The target was an Rrf2 family transcriptional regulator from the Bacteroidota/Chlorobiota group.

Target sequence: MFQFSKKVEYALIAIRHMTVGHRGQIYTTKEISDKYQLPYELLAKIMQKLVKQHFILSYQGVNGGYVLSRNPAEIRVSEVINAIEGKSAVTIVACEAGTPDDCNIHTTCTIKNPLIKLQTNINKVLDELTVLEMFS

Starting minibinder sequence: DPFVEKIYNEVEDPKVRKEFKKVLKKALKLFKKMGYSDAKDKAKRFLVIVLQEYRLGKFLSKRKGGSGKMSAKEFKKLVKKKWPSILAEVLK

Predicted complex (target, then binder):
């Protein structure tokens, strides 16, 4: 079963919230945290990462917030995952989760290359999927 | 204004950035003429939506096998085409 990290899930929830709302509207971390019952401090850090990666802009002031700076039709899902995780979205090959030398079948593993091919194809699908397509 | 500067920093082409500045002036004049006390905030919101359309236009150009860039001339055409819909969105 494929499962995004909690950080990726919260980032996608925040982006969806801004996507389905009024265009160009400012959204606060508190508003999103309260609506979806997300941990405020974690969401705040996620929003800062999204600013750094140019998905949203920060609006300064006492009631500061965030606004989408990108159109959801041009945001690739893999870009969001990479911005949060710093790596590819999906990892299937179990030997990559540990050291390759710790895998008992590493030297004779006949399925490593087929699993890498599967992982590559899945990540290619995520590279082609936009946020708008995902949330429409 | 720091927020507006953040928008301009998202636009790397100086010729297009100049056109973004013209869009802000035109939108601000319009909202002031219409009597909005929040004309400045409406103009900033207008400009952010223009940024979203600009980035979408570049993306679609790349998908069609083009350069993935948008000239200042193409940007002016985009703004003219999208102006009524963006205005309607800001005034909701």
């Amino acid at each position: 079963m494929f499962q995004f990290s909690k950080k990726v899930e919260y980032a996608l929830i925040a982006i969806r919230h801004m996507t389905v709302g009024h265009r160009g509207q400012i959204y606060t971390t508190k508003e999103i945290s309260d609506k979806y019952q997300l941990p405020y401090e974690l969401l705040a850090k996620i929003m800062q990462k999204l600013v750094k990666q140019h998905f949203i802009l920060s609006y300064q002031g006492v009631n500061g917030g965030y606004v989408l700076s990108r159109n959801p039709a041009e945001i690739r899902v893999s870009e969001v995952i990479n911005a949060i995780e710093g790596k590819s979205a999906v990892t299937i090959v179990a030997c990559e989760a540990g050291t390759p030398d710790d895998c008992n079948i590493h030297t004779t593993c006949t399925i490593k290359n087929p699993l890498i091919k599967l992982q590559t194809n899945i990540n290619k699908v995520l590279d082609e999927l936009t946020v708008l397509e995902m949330f429409s | 204004d720091p927020f507006v500067e953040k928008i301009y920093n998202e636009v790397e082409d100086p010729k297009v950035r100049k056109e973004f500045k013209k869009v802000l002036k035109k939108a601000l004049k319009l909202f002031k003429k219409m009597g909005y006390s929040d004309a400045k905030d409406k103009a900033k919101r207008f400009l952010v939506i223009v940024l979203q359309e600009y980035r979408l236009g570049k993306f679609l150009s790349k998908r069609k096998g083009g350069s993935g860039k948008m000239s200042a001339k193409e940007f002016k055409k985009l703004v003219k085409k999208k102006w009524p819909s963006i205005l309607a969105e800001v005034l909701k």

All structures, and all verdicts on whether binding rose, fell or held, were computed rather than measured.

The first variant carried Q52T. In the binder's third helix, Gln52 had hydrogen-bonded to target Arg23 and the Leu68 backbone while resting against Arg70 and Asn71. With Q52T, the binder likely ranked far below the starting design. No reliable binding arrangement emerged, perhaps because threonine was too short to reach those partners.

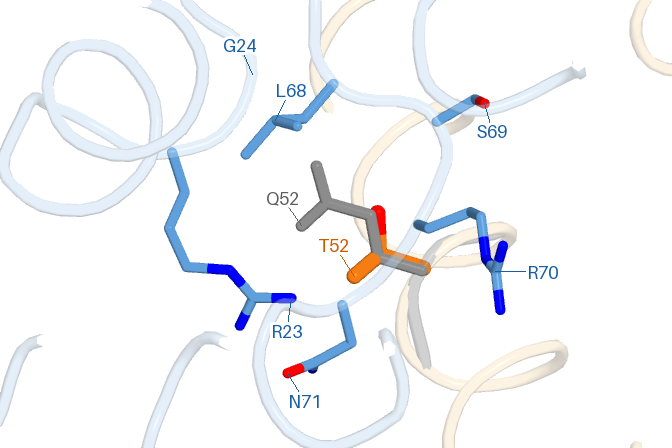
Q52T overlaid on the earlier pose, with the old side chain gray, the new one orange and target residues, including Arg23 and Leu68, blue. Each close-up shows one of several predicted models, with close polar atoms joined by dashes; some don't hold up in repeat predictions, and the text doesn't count them.

F59W enlarged binder Phe59, which lay against target Glu74 and Arg76. Predicted affinity was much lower than that of the start, still the working design. The complex could not be placed with confidence; the larger ring may not have fitted.

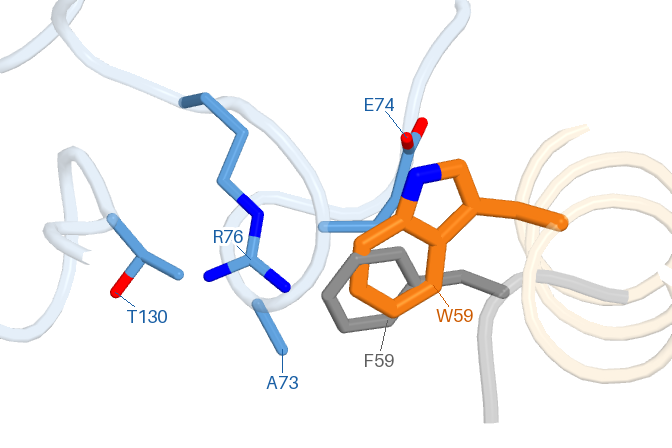
F59W beside target Ala73, Glu74, Arg76 and Thr130.

Q52W put an indole where the binder's glutamine had bonded to target Arg23 and Leu68. With it included, the binder was expected to underperform the working design badly. Its placement was uncertain, and a bulky ring probably could not reproduce the amide's hydrogen bonds.

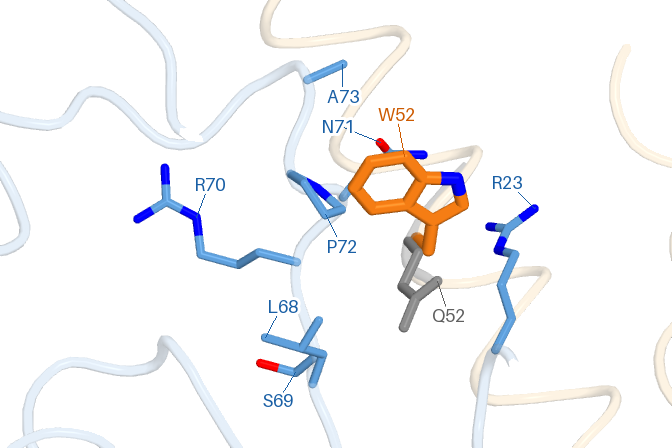
Q52W overlaid on the earlier pose, near target Arg23 and Leu68 through Ala73.

E89Y replaced Glu89 in the binder's fourth helix, which touched target Arg23 and hydrogen-bonded to its backbone. Our model estimated that binding diminished sharply. There were no dependable new contacts to inspect, but losing a negative charge beside arginine was a plausible cause.

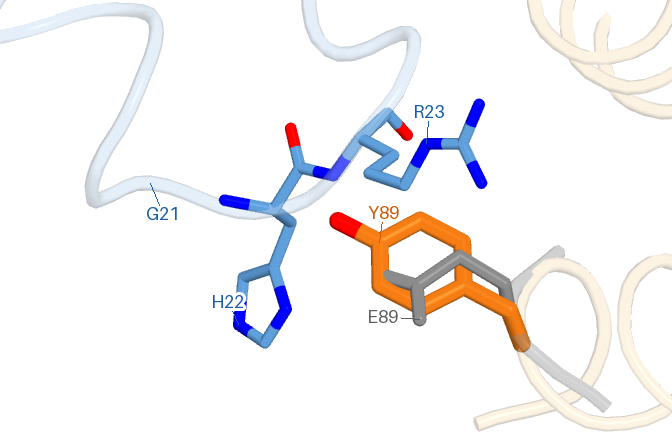
E89Y overlaid on the earlier pose, near target Gly21, His22 and Arg23.

I7M changed Ile7 in the binder's first helix, which only grazed target Leu57. The predicted grip neither tightened nor loosened, and the substitution was not kept. Methionine made the same marginal contact, and binder Leu51 left target Ser69 at no apparent cost.

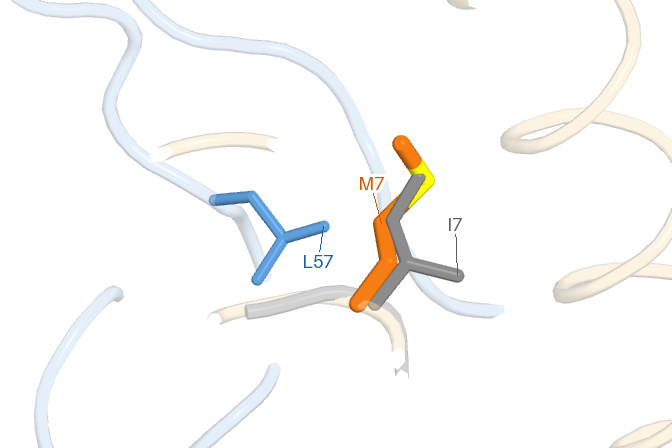
I7M beside target Leu57.

F3M/K6S altered binder Phe3, seated against target Leu57, Tyr59 and Val67, and binder Lys6, hydrogen-bonded to target Ser58. With both, the binder likely ranked far below the working design. No trustworthy pose resulted. Removing the ring from a hydrophobic patch may have hurt, though the two effects could not be separated.

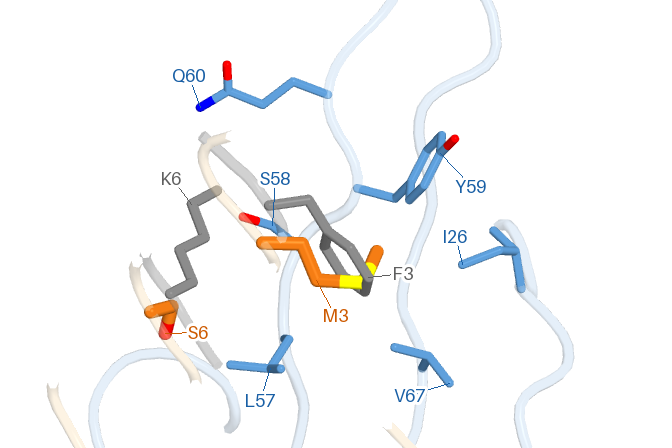
F3M/K6S overlaid on the earlier pose, near target Leu57, Ser58, Tyr59 and Val67.

E10L replaced binder Glu10, which leaned on and hydrogen-bonded to target His54. Computed affinity was higher, and this became the working design. Leucine stayed against His54 and also reached target Leu57, suggesting that a nonpolar side chain suited this edge of the patch better than a charge.

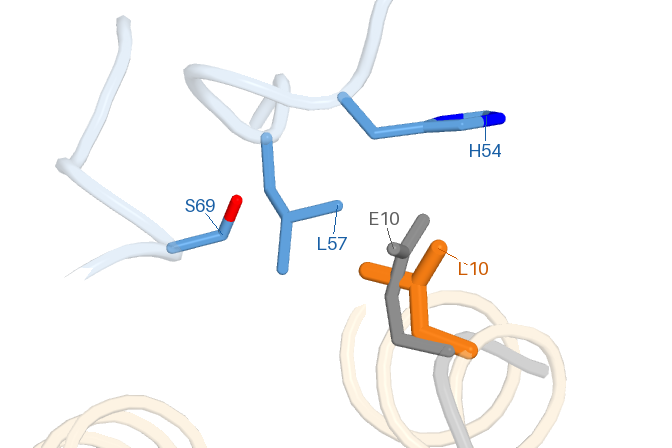
E10L beside target His54, Leu57 and Ser69.

Q52M exchanged the binder amide that bonded to target Arg23 and Leu68 for a thioether. Carrying it, the binder was expected to underperform the working design. Methionine lay along target Arg23 and Leu68 through Asn71 but made neither hydrogen bond. Similar reach apparently could not replace polarity, even with new salt bridges from binder Arg63 to target Glu133 and binder Glu89 to target Arg23.

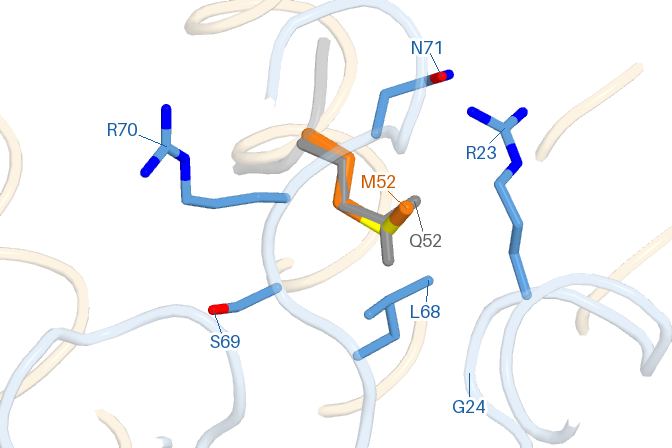
Q52M beside target Arg23 and Leu68 through Asn71.

R55G removed the side chain of binder Arg55, which hydrogen-bonded to target His54 and Ser69 but pressed against the positive Arg70. Our model estimated that binding improved, and R55G joined E10L in the working design. Glycine merely brushed target Glu74, and binder Gln52 lost contact with target Ser69. Relief of charge repulsion may have outweighed the lost bonds.

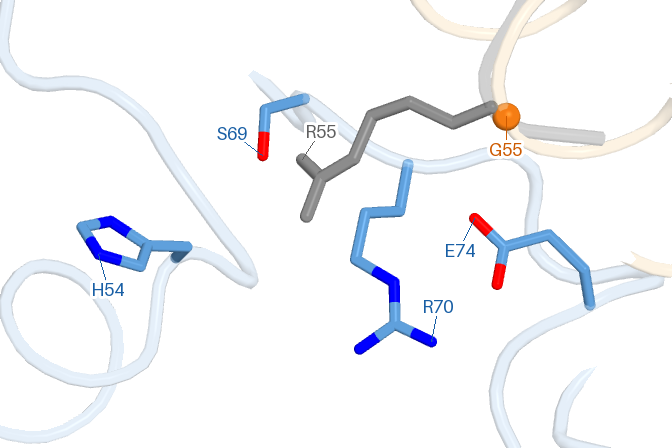
R55G beside target His54, Ser69, Arg70 and Glu74.

F59L swapped the binder ring resting on target Glu74 for an aliphatic group. The modelled grip loosened relative to the working design. Leucine still met Glu74, so the contacts did not explain the drop, although this and F59W suggested a preference for phenylalanine's size and shape.

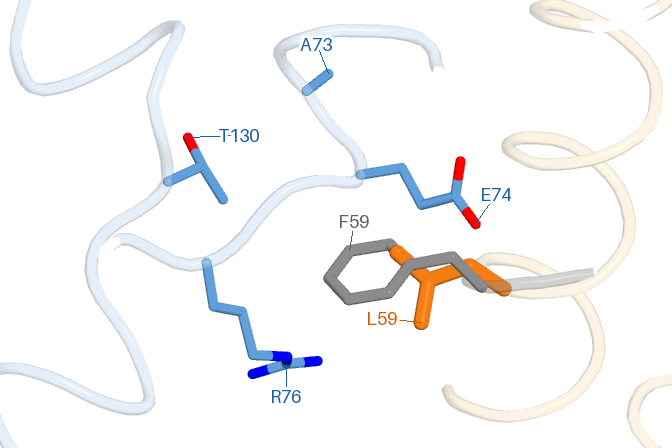
F59L beside target Ala73, Glu74, Arg76 and Thr130.

K6T shortened binder Lys6, which bonded to the side chain and backbone of target Ser58. With K6T, the binder likely ranked far below the working design. Threonine found no lasting partner, and binder Leu10, Asp41 and Leu51 lost contacts with target His54, Tyr59 and Ser69, respectively, while binder Gln52 and Leu56 gained some. A beta-branched residue, poorly suited to helices, may have shifted the binder's seating.

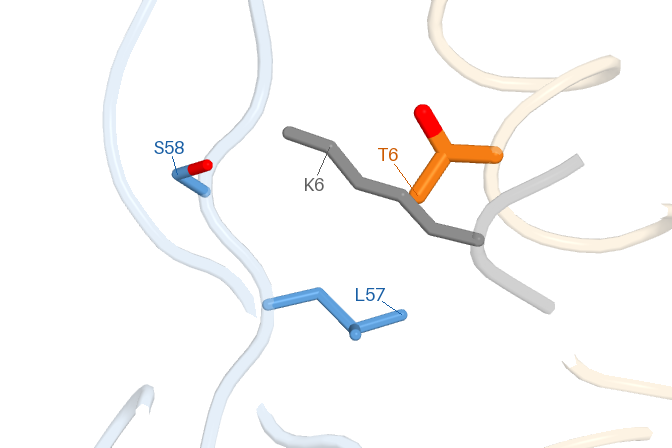
K6T beside target Leu57 and Ser58.

E53I/G55D replaced binder Glu53, salt-bridged to target Arg23, and binder Gly55, which skimmed target Glu74. Predicted affinity fell far below that of the working design, and the pose was unresolved. Losing the salt bridge or placing an acid near Glu74 could each have contributed.

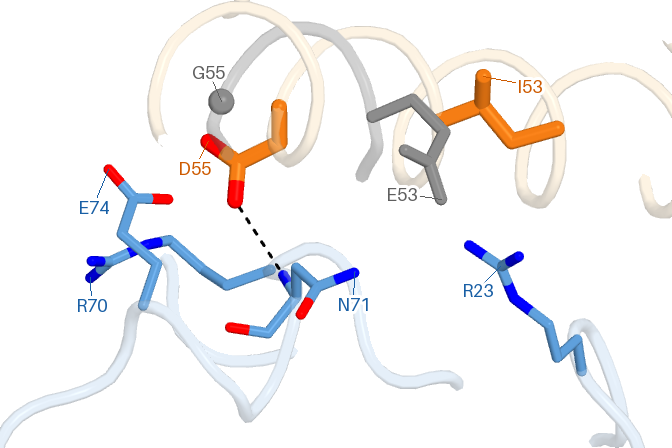
E53I/G55D beside target Arg23, Arg70, Asn71 and Glu74.

K6D/K92Q changed binder Lys6, still bonded to target Ser58, and the binder's terminal Lys92, in faint contact with target His22. With this pair, the binder was expected to outbind the working design, and both were carried forward. Asp6 only grazed target Leu57, and Gln92 remained peripheral. Binder Ile7 took over from Leu10 against target Leu57, while target Arg23 traded its hydrogen bonds with binder Gln52 and Glu89 for a salt bridge with Glu89. The Ser58 bonds were evidently dispensable here. Less positive charge may have helped near the target's arginines, but neither substitution was tested alone.

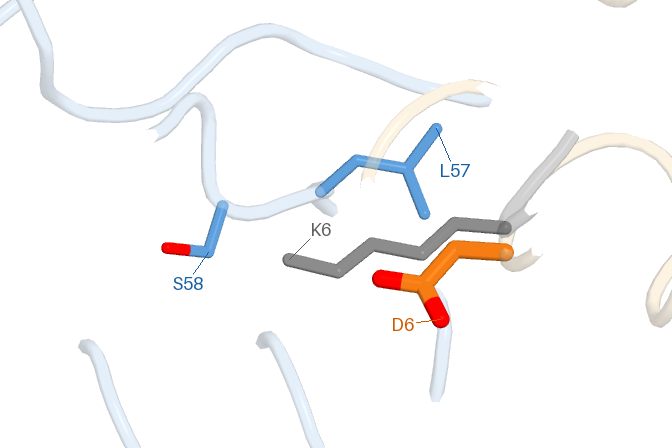
K6D beside target Leu57 and Ser58.

I86W enlarged binder Ile86, which scarcely reached target Arg23. The predicted grip loosened compared with the new working design. Tryptophan was no more engaged, although binder Glu53 and Glu89 settled against Arg23 and Glu53 bonded to target Asn71. These contacts left the decline unexplained.

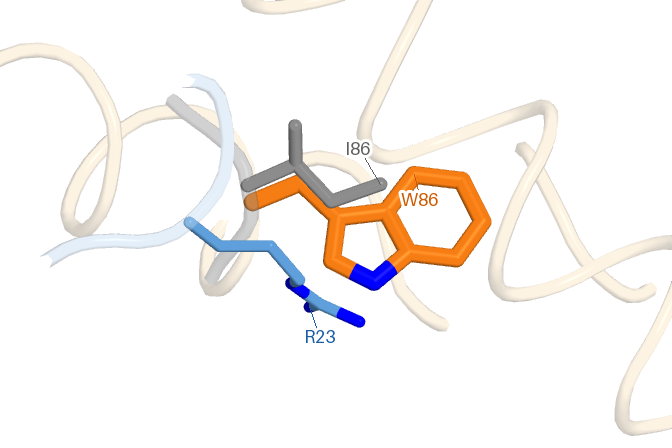
I86W beside target Arg23.

V48I/Q52L altered binder Val48, which sat on target Val67, and binder Gln52, which bonded to the target's Leu68 backbone and lined Ser69 through Asn71. With both, the binder likely ranked far below the working design. No convincing complex formed. Leucine's inability to make that bond fitted the earlier Gln52 results, though crowding by isoleucine remained possible.

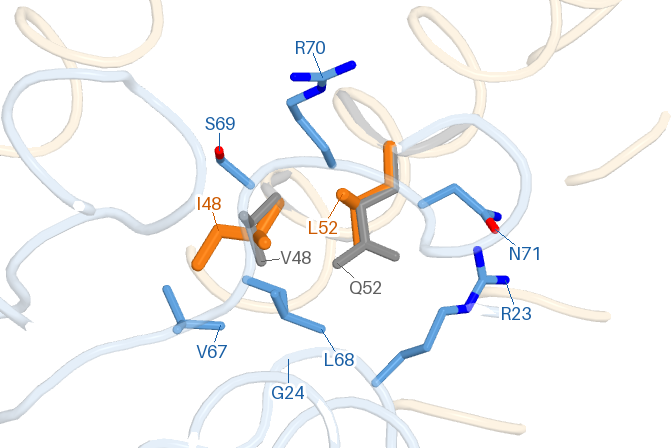
V48I/Q52L overlaid on the earlier pose, near target Arg23 and Val67 through Asn71.

K44W/L56A changed binder Lys44, against target Tyr59, and binder Leu56, which covered target Asn71, Ala73 and Glu74. Computed affinity was much lower than the working design's. Tryptophan retained Tyr59, whereas alanine reached only Asn71. Lost packing was a likely contributor, apparently not offset by binder Phe59 meeting target Ala73 or binder Arg63 pairing with target Glu133, but tryptophan may have shared the blame.

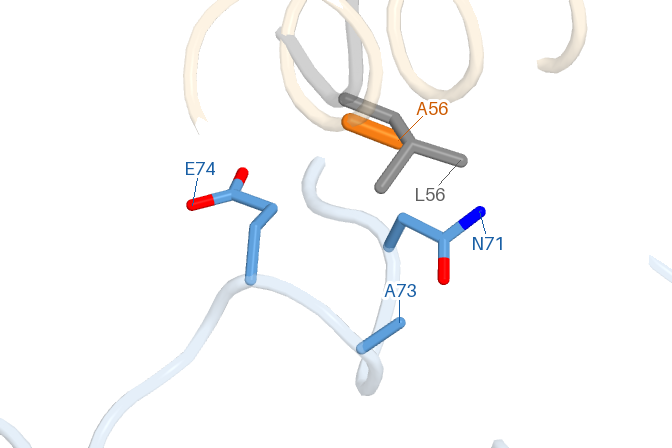
L56A beside target Asn71, Ala73 and Glu74.

R45E/E53D reversed the charge of binder Arg45, which bonded to the target's Arg23 backbone and touched Gly24, and shortened binder Glu53, salt-bridged to Arg23. Our model estimated weaker binding than for the working design. Asp53 kept the bridge, Glu45 stayed on Gly24 but bonded to target His22, and binder Gln52 picked up the Arg23 backbone. Either substitution could have worsened the fit around this loop.

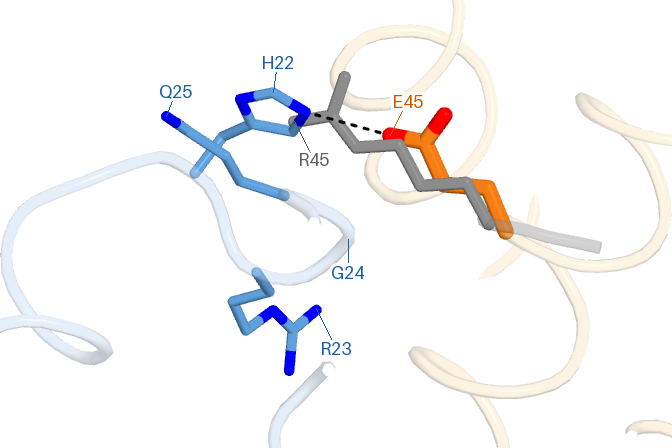
R45E beside target His22, Arg23, Gly24 and Gln25.

D6F replaced binder Asp6, at the fringe of target Leu57. The modelled grip loosened greatly against the working design, and no binding geometry could be trusted. The ring may have crowded the first helix against the target, or the negative charge may have been missed.

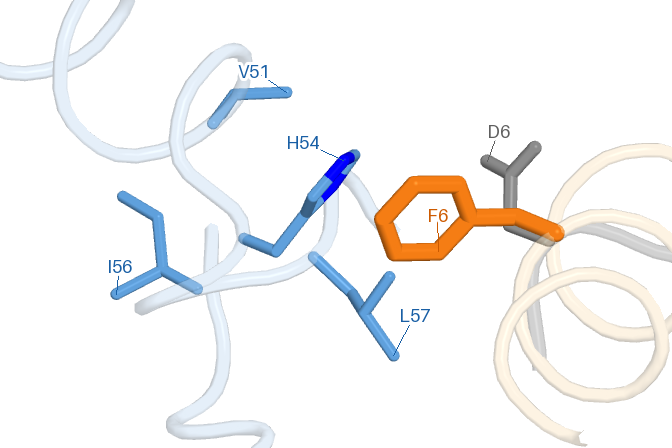
D6F overlaid on the earlier pose, near target Val51, His54, Ile56 and Leu57.

The best design overall carried K6D/E10L/R55G/K92Q. It was predicted to bind far better than the start, through a confidently modelled interface.

Final sequence: DPFVEDIYNLVEDPKVRKEFKKVLKKALKLFKKMGYSDAKDKAKRFLVIVLQEYGLGKFLSKRKGGSGKMSAKEFKKLVKKKWPSILAEVLQ

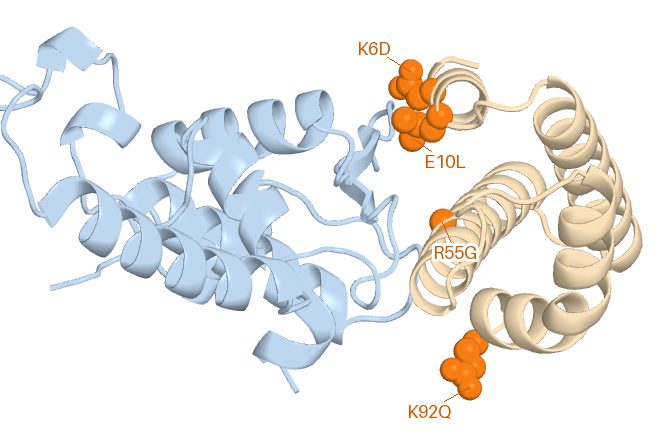
The final complex, with the target pale blue, the binder pale orange and side chains that differ from the start as orange spheres.

The predictions favored nonpolar cover for target His54, Leu57, Tyr59 and Val67, supplied by binder Phe3, Ile7, Leu10 and Val48. At binder position 52 they favored glutamine, whose amide reached the target's Leu68 backbone, with leucine at 56 and phenylalanine at 59 covering the adjoining target loop. Target Arg23 was best served by binder Glu53 and Glu89 at its side chain and Arg45 at its backbone. Glycine was preferred to arginine at binder position 55, near target Arg70, and aspartate at 6 did well alongside glutamine at 92. The predictions argued against replacing binder Gln52, resizing Phe59, or placing threonine or phenylalanine at 6, tryptophan at 86 or tyrosine at 89. The case for preserving binder Phe3, Lys44, Arg45, Val48, Glu53 and Leu56 was less certain, since each was changed only as part of a pair.